Researcher: The target is 6-carboxy-5,6,7,8-tetrahydropterin synthase from an unclassified Planctomycetota bacterium, possibly just one domain of it.

Target sequence: MPEPIVEIAHSEEFSASHRLHDPALSDEENRALYGLCNNPNGHGHNYELEVFVRGPVPASGMVMNLTDLMRLMREELLPRLDHKHLNHDVPFLEGIIPTAENIALAIWKELEEPIASFGEARLSRIRLRESRGNWVEVQAGPSTPTA

Starting antibody Fv, numbered sequentially along each chain: VH: DVQLQESGPSLVKPSQTLSLTCSVTGDPDPLFSASWIRKFPGNRLEYMGYVSSGERTYYNPSLKSRISITRDTSKNQYYLDLNSVTTEDTATYYCANDKLDYWGQGTLVTVSA VL: DIVLTQSPATLSVTPGNSVSLSCRASQSVSVYLHWYQQKSHESPRLLIKYRRNLASGIPSRFSGSGSGTDFTLSINSVETEDFGMYFCQQSKDIPRTFGGGTKLEIK

Structure prediction before any mutation:
């Protein structure tokens, strides 16, 4: 029987503001499409970010050291997001309309390779919650979890 | 798939502006960002700066008021201008993508009177 | 700026032997350390991303290790095609910086 695959997670919170605006559309089209989220002065959320990593359990007993995942998130990712305007202050979101979906996809791209540098474990999914009732989830595709 | 090629003069006189073009082919990402890097005699590499798909720029502080990096998205071309050059700007100039995993072949620019 | 110091400056090796190249950062770069090879008259070629992730098409005789301030590139059983310059590069802080390089040459 093959070794079980285990998923671990770490969660962090950050606050950010954004505007949903497509520069290719007129102001009227933007208001119709994005409604209140198109406010020219922006609006904000307290986001909850959950990062899930999966892999085999090696002799150490850890899929990935959770302290390493925590440090990667708190020290390398969150300072670029927390208390920022996502349209203006976050270089890895440049050119991207900062919907929850797109923010989560961009965070995926920022974390995938650094996480892979810790061993056999791989980023498996990200959940980004923008309010009590609204979240998005990005999952790894149907490919194998190892390279 | 993605290919980058530098072009421009190989000889520039002191005090002039060094102008180079990076042409990108092979189905680049619409969000492609171009970087410029140079290699001095003696094998020292210096990251010069980039221009993003949204035309935001970053310039190495060592070059600050002398450097301009621009783009023309209709041509998939990216441009480096370095003003007021001296012989110390003699180097091989490379363009690359933002992550520095695709590099052009490089072009040697000599600054000489 | 984060200074990357590579040692030794030159490393002479007989093909078939194994070598290790050092890169030390003036402050922590976490895992944001990458390795490049540059042969004469060629552009730099990415070997290792994020301290240990082999780039596409790079032979498994290359490996990387380290974190924070001390990093190592290892070449197991050096081949004649491996001779050239090796550079480390950090992407933790702006500006991105490169090490001074190690020249790998035939003994």
């Amino acid at each position: 029987m093959p070794e079980p695959i285990v998923e671990i997670a770490h969660s962090e919170e950050f606050s950010a503001s954004h505007r949903l605006h497509d520069p290719a559309l007129s102001d009227e089209e933007n208001r119709a499409l994005y409604g209140l989220c198109n406010n020219p002065n922006g609006h904000g959320h307290n986001y909850e970010l959950e990062v899930f990593v999966r892999g085999p359990v090696p002799a150490s007993g850890m899929v990935m050291n959770l302290t390493d995942l925590m440090r990667l998130m708190r020290e390398e990712l969150l300072p670029r997001l927390d208390h920022k305007h996502l349209n203006h202050d976050v270089p890895f979101l440049e050119g991207i309309i900062p919907t929850a979906e797109n923010i989560a996809l961009a965070i995926w791209k920022e974390l995938e390779e650094p996480i892979a540098s810790f061993g056999e474990a791989r980023l498996s999914r990200i959940r980004l919650r923008e309010s009590r009732g609204n979240w998005v989830e990005v999952q790894a595709g149907p490919s194998t979890p190892t390279a | 798939d993605v290919q980058l090629q530098e072009s421009g003069p190989s000889l520039v006189k002191p005090s002039q502006t060094l102008s180079l073009t990076c042409s990108v082919t092979g189905d680049p990402d619409p969000l492609f960002s171009a970087s410029w890097i140079r290699k001095f005699p003696g094998n020292r590499l210096e990251y010069m700066g980039y221009v993003s798909s949204g035309e935001r720029t970053y310039y190495n502080p060592s070059l600050k008021s002398r450097i301009s990096i621009t783009r023309d998205t209709s041509k998939n071309q990216y441009y480096l201008d370095l003003n007021s050059v001296t012989t110390e700007d003699t180097a091989t100039y490379y363009c690359a993508n933002d992550k520095l995993d695709y590099w052009g072949q490089g072009t040697l620019v000599t600054v000489s009177a | 700026d984060i200074v990357l110091t590579q040692s030794p400056a030159t490393l002479s090796v007989t093909p078939g032997n194994s070598v290790s190249l050092s890169c030390r950062a003036s402050q922590s770069v976490s895992v944001y350390l990458h390795w490049y090879q540059q042969k004469s008259h060629e552009s730099p070629r990415l070997l290792i991303k994020y301290r240990r992730n082999l780039a596409s098409g790079i032979p498994s005789r290359f490996s990387g290790s380290g974190s924070g301030t001390d990093f190592t590139l290892s070449i197991n059983s050096v081949e004649t095609e491996d001779f050239g310059m090796y550079f480390c590069q950090q992407s933790k802080d702006i500006p991105r910086t490169f090490g001074g390089g190690t020249k790998l040459e035939i003994k």

Modeller: All the structures and binding effects here are a model's predictions, presumably reasonable guesses, and none is measured.

Researcher: What happens to binding with light-chain Y50F and R51Y together?

Modeller: It likely drops sharply. In the starting design, our reference, these CDR-L2 residues meet a target helix: Y50 rests against E113 and P114, while R51 touches S117 and hydrogen-bonds to its backbone. The mutations remove a hydroxyl and a positive charge, but the model cannot place the variant reliably, so neither can be singled out.

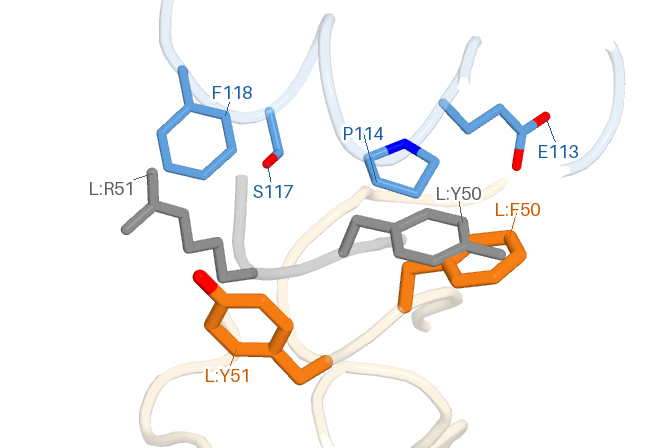
Light-chain Y50F and R51Y near target E113, P114, S117 and F118, with old side chains gray, new ones orange and target residues blue. Throughout, dashed lines are the polar contacts of just the one model drawn; the discussion ignores those that don't recur across predictions.

Researcher: Does light-chain I94L make the antibody less effective at binding?

Modeller: No, it is predicted to be more effective, and becomes the reference. Neither side chain at this CDR-L3 position contacts the target consistently. Elsewhere, light-chain N53 gains a hydrogen bond to the backbone of target S117, so the benefit may be indirect.

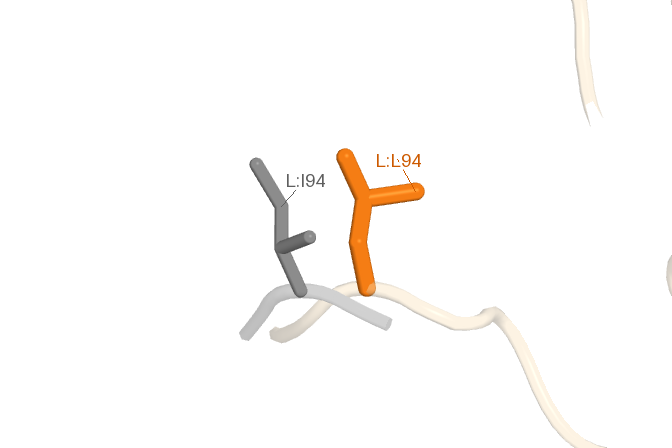
Light-chain I94L, with no target residue close enough to draw.

Researcher: Do light-chain Y50V and R52N make this a better binder?

Modeller: No, a far worse one by prediction. In the reference, Y50 covers target E113 and P114, and R52 lies against S117. Both replacements are shorter and may offer the helix too little surface, though there is no dependable pose to confirm that.

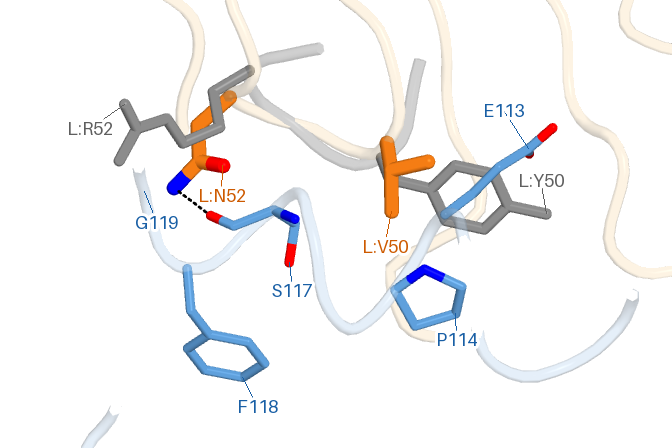
Light-chain Y50V and R52N near target E113, P114, S117, F118 and G119.

Researcher: Do heavy-chain S52N and light-chain Y50K compromise recognition of the target?

Modeller: Yes, predicted recognition suffers badly. Heavy-chain S52, in CDR-H2, normally hydrogen-bonds to E94 in a target loop. Lysine at light-chain 50 might seem suited to target E113, but it gives up the ring that lies on P114. The pose is uncertain, and either mutation could be responsible.

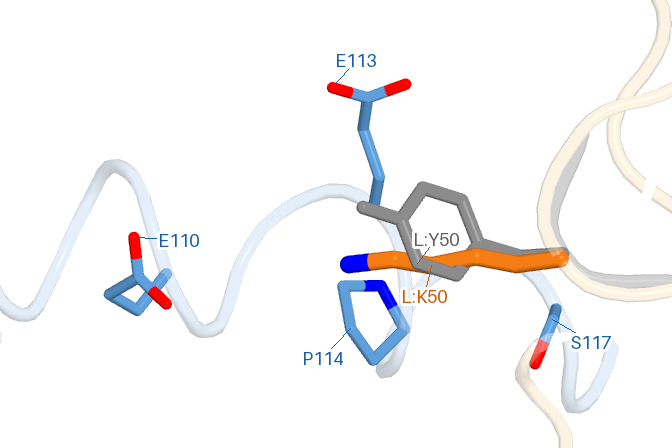
Light-chain Y50K, with the variant laid onto the earlier design's pose, near target E110, E113, P114 and S117.

Researcher: Would light-chain Y32E be a step backward?

Modeller: Yes, predicted binding worsens greatly. This CDR-L1 tyrosine nestles against target E76 and P114. Glutamate removes the ring and puts a negative charge near E76, so lost packing and repulsion probably both contribute.

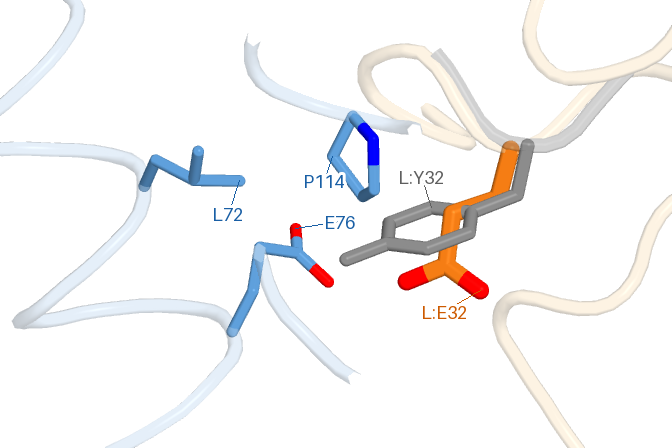
Light-chain Y32E near target L72, E76 and P114.

Researcher: What happens to binding with heavy-chain S33V and light-chain K92R?

Modeller: It likely goes up, and both join I94L in the reference. In CDR-L3, K92 forms a salt bridge with target E76; arginine keeps it and also packs against that residue, perhaps helped by its broad guanidinium group. Heavy-chain 33, in CDR-H1, has no consistent contact before or after, while the backbone of heavy-chain G54 gains a hydrogen bond to target E94. The credit belongs to the pair.

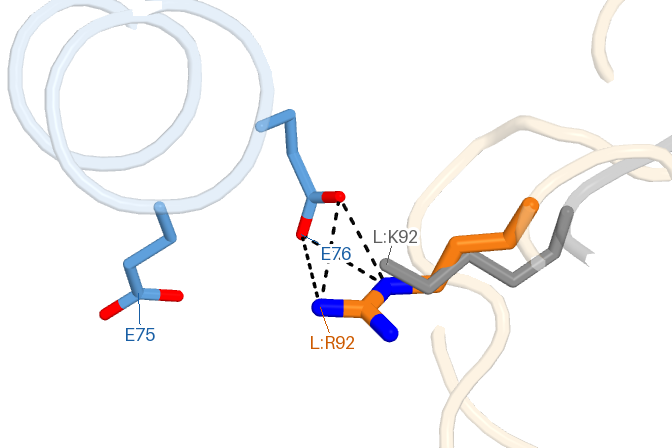
Light-chain K92R near target E75 and E76.

Researcher: Does heavy-chain S53Y make the antibody less effective?

Modeller: No, it is predicted to be about equally effective, so the reference stays. This CDR-H2 serine only grazes target E94. Tyrosine reaches target G95, but light-chain R92 loses its packing against target E76, and the changes may cancel.

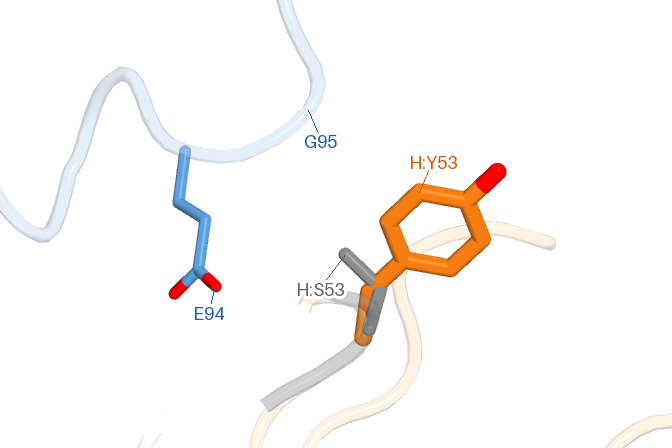
Heavy-chain S53Y near target E94 and G95.

Researcher: Does light-chain Y50I alone make a better binder?

Modeller: No, the prediction is for a far worse one. Isoleucine still touches target E113 and P114, while light-chain S30 loses contact with target E76. Those contacts hardly explain so large a drop. Since every design replacing Y50 fares badly, I infer that tyrosine's particular shape, and perhaps its hydroxyl, matters.

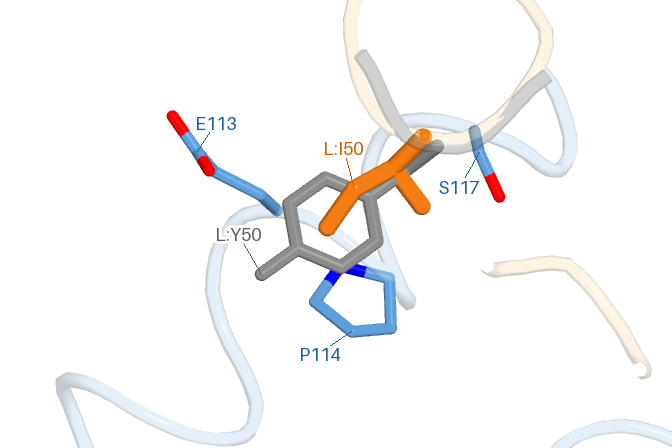
Light-chain Y50I near target E113, P114 and S117.

Researcher: Does light-chain D93E compromise recognition?

Modeller: No, predicted recognition is essentially unaffected, and the reference keeps D93. The mutation preserves the charge at a CDR-L3 position with no lasting target contact either way. Light-chain S30 again leaves target E76, which suggests that contact is dispensable.

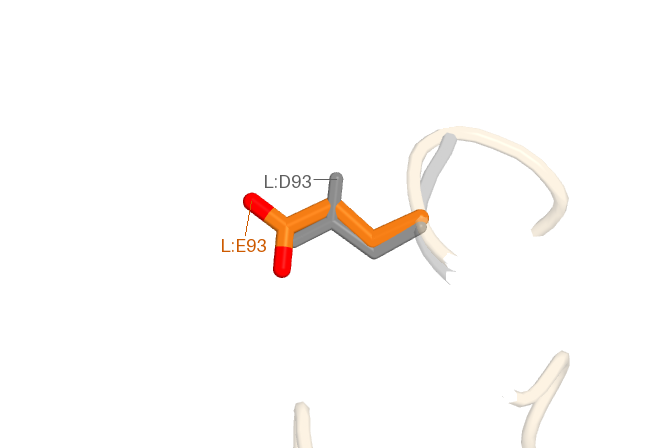
Light-chain D93E, with no target residue close enough to draw.

Researcher: Would heavy-chain K99D with light-chain R52L be a step backward?

Modeller: Yes, a large one in the prediction. K99, in CDR-H3, just brushes target K109, and aspartate makes no stable contact despite its complementary charge. L52 still lies against target S117, but light-chain Y32 loses target P114, and light-chain R51 loses a hydrogen bond to S117 and its packing on F118. Both mutations remove positive charge, which may be costly against this glutamate-rich site.

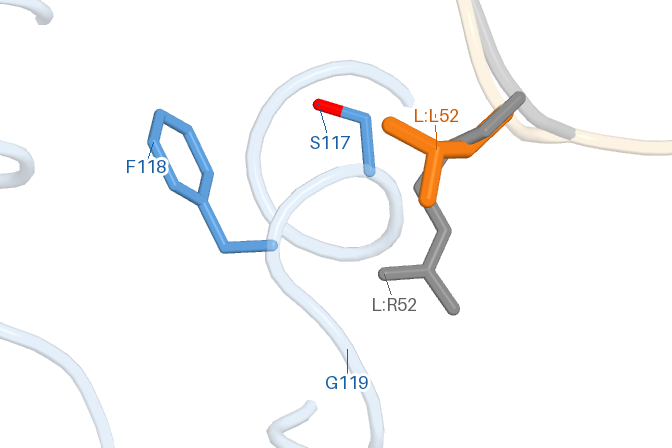
Light-chain R52L near target S117, F118 and G119.

Researcher: What happens to binding with heavy-chain P28L?

Modeller: It likely stays put, as does the reference. Neither residue engages the target steadily, and CDR-H1 apparently tolerates losing proline's rigidity here.

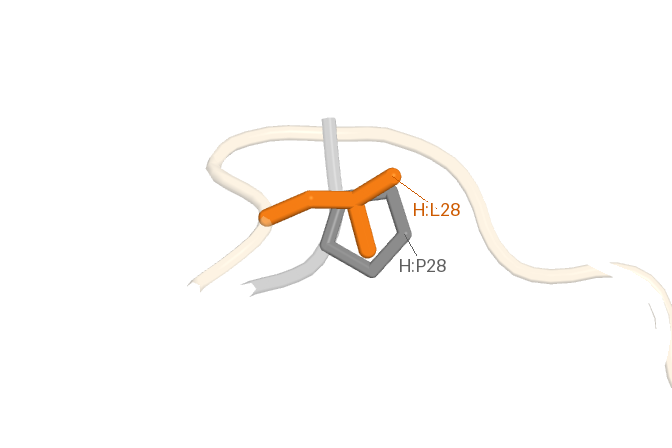
Heavy-chain P28L, with no target residue close enough to draw.

Researcher: Does heavy-chain E55G make the antibody less effective?

Modeller: No, it is expected to bind about as well, and is not carried forward. This CDR-H2 position only skims target E94 before and after. Removing a negative charge there could help, but heavy-chain G54 loses its backbone hydrogen bond to E94, possibly because a second glycine loosens the loop.

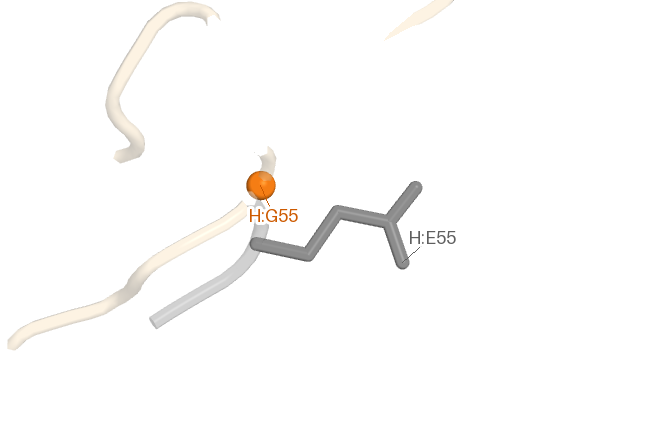
Heavy-chain E55G, with no target residue close enough to draw.

Researcher: Does light-chain R51I make a better binder?

Modeller: No, it is predicted to be much the same, so R51 stays. Arginine hydrogen-bonds to the side chain and backbone of target S117 and leans on S117 and F118, whereas isoleucine scarcely reaches S117. Heavy-chain R56 also loses its hydrogen bond to target H88, and light-chain Y32 and N53 lose packing on target P114 and S117, respectively. The contacts don't explain why this costs so little.

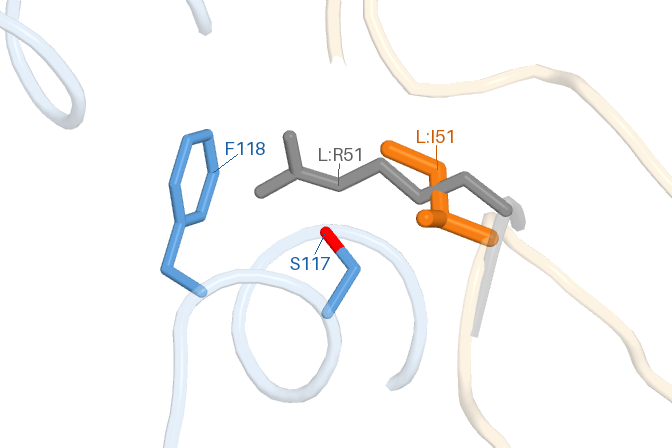
Light-chain R51I near target S117 and F118.

Researcher: Does light-chain V31I compromise recognition?

Modeller: Yes, severely, according to the model. Both residues sit against target P114 and F118, but their CDR-L1 neighbours shift their contacts: S30 loses target E76, and Y32 loses P114. The extra methyl group may crowd a snug fit. Each of those losses also occurs in a neutral design, so they are not a full explanation.

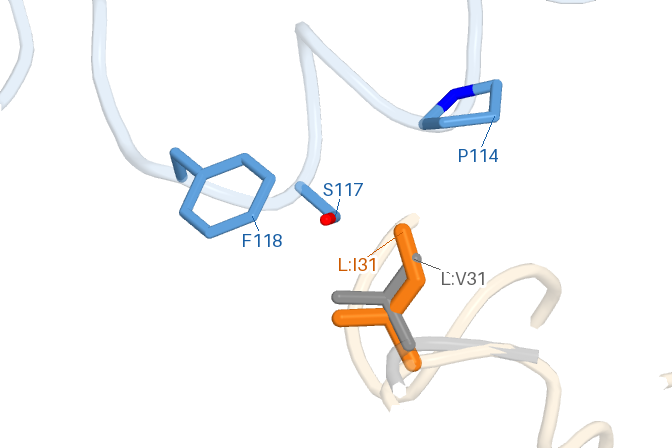
Light-chain V31I near target P114, S117 and F118.

Researcher: Would heavy-chain L31N with light-chain R92N be a step backward?

Modeller: Yes, predicted binding is much worse, with no reliable pose. In the reference, L31 in CDR-H1 packs against target G95 and I96, and R92 pairs with target E76. Asparagine is a poor substitute for either a hydrophobic contact or a salt bridge, but this design cannot say which matters more.

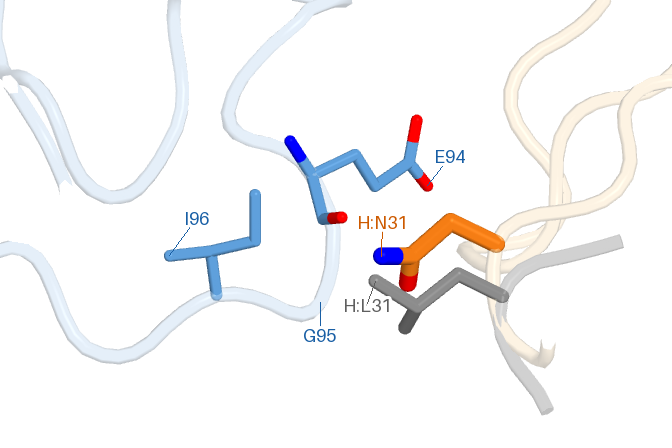
Heavy-chain L31N near target E94, G95 and I96.

Researcher: What happens to binding with heavy-chain S53D and light-chain Y32N?

Modeller: It likely falls steeply. Y32 spans target L72, E76 and P114, while asparagine only grazes E76. Heavy-chain 53 trades a faint contact with target E94 for one with G95, and heavy-chain G54 loses its hydrogen bond to E94. Together with Y32E, this suggests the ring matters, although an added acid near E94 may also hurt.

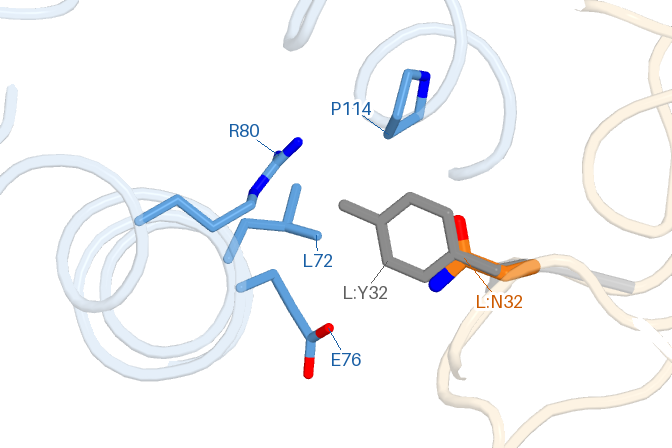
Light-chain Y32N near target L72, E76, R80 and P114.

Researcher: Do heavy-chain R56Q and light-chain R52T make the antibody less effective?

Modeller: Yes, it is predicted to be less effective. R56, in CDR-H2, lies against target H88 and E94 and hydrogen-bonds to the H88 backbone; the shorter, neutral glutamine keeps only the E94 contact. T52 swaps packing on target S117 for a hydrogen bond to its backbone. Light-chain S30, Y32 and R51 also lose packing on target E76, P114 and F118, respectively. The new bond apparently cannot offset the combined losses.

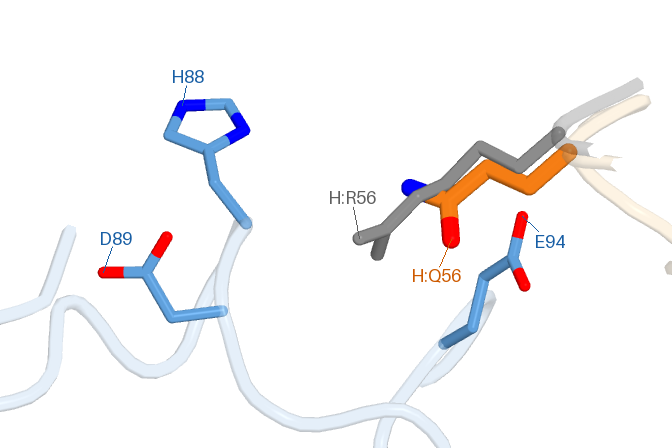
Heavy-chain R56Q near target H88, D89 and E94.

Researcher: Which design comes out best overall?

Modeller: The one carrying heavy-chain S33V with light-chain K92R and I94L. It is predicted to bind better than the start, with a confidently modelled interface.

Its sequence is: VH: DVQLQESGPSLVKPSQTLSLTCSVTGDPDPLFVASWIRKFPGNRLEYMGYVSSGERTYYNPSLKSRISITRDTSKNQYYLDLNSVTTEDTATYYCANDKLDYWGQGTLVTVSA VL: DIVLTQSPATLSVTPGNSVSLSCRASQSVSVYLHWYQQKSHESPRLLIKYRRNLASGIPSRFSGSGSGTDFTLSINSVETEDFGMYFCQQSRDLPRTFGGGTKLEIK

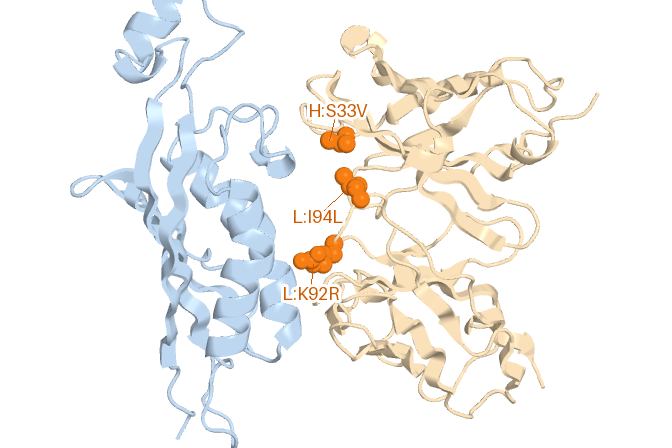
The whole final complex, with the target pale blue, the antibody pale orange and side chains that differ from the start as orange spheres.

Researcher: What does this target want from a binder?

Modeller: On its helices, the predictions favor closely fitted light-chain side chains: valine at 31 against target P114 and F118, tyrosine at 32 across L72, E76 and P114, and tyrosine at 50 on E113 and P114. Around these, the best design has positive light-chain residues, with R92 pairing with target E76 and framework K49 with E113. Light-chain R51, R52 and N53 meet target S117. R51 looks replaceable by isoleucine, while R52 seems worth keeping, though it only ever changes alongside another residue.

At the target's loop, the favored heavy chain offers hydrophobic L31 to G95 and I96, hydrogen bonds from S52 and the G54 backbone to E94, and a long R56 that reaches H88. Support for L31, S52 and R56 likewise comes from contacts and paired mutations.

The predictions argue against replacing either light-chain tyrosine, enlarging light-chain V31 or putting an acid beside target E76, and every design that removes two positive charges fares worse. They favor preserving the core and making conservative changes around it.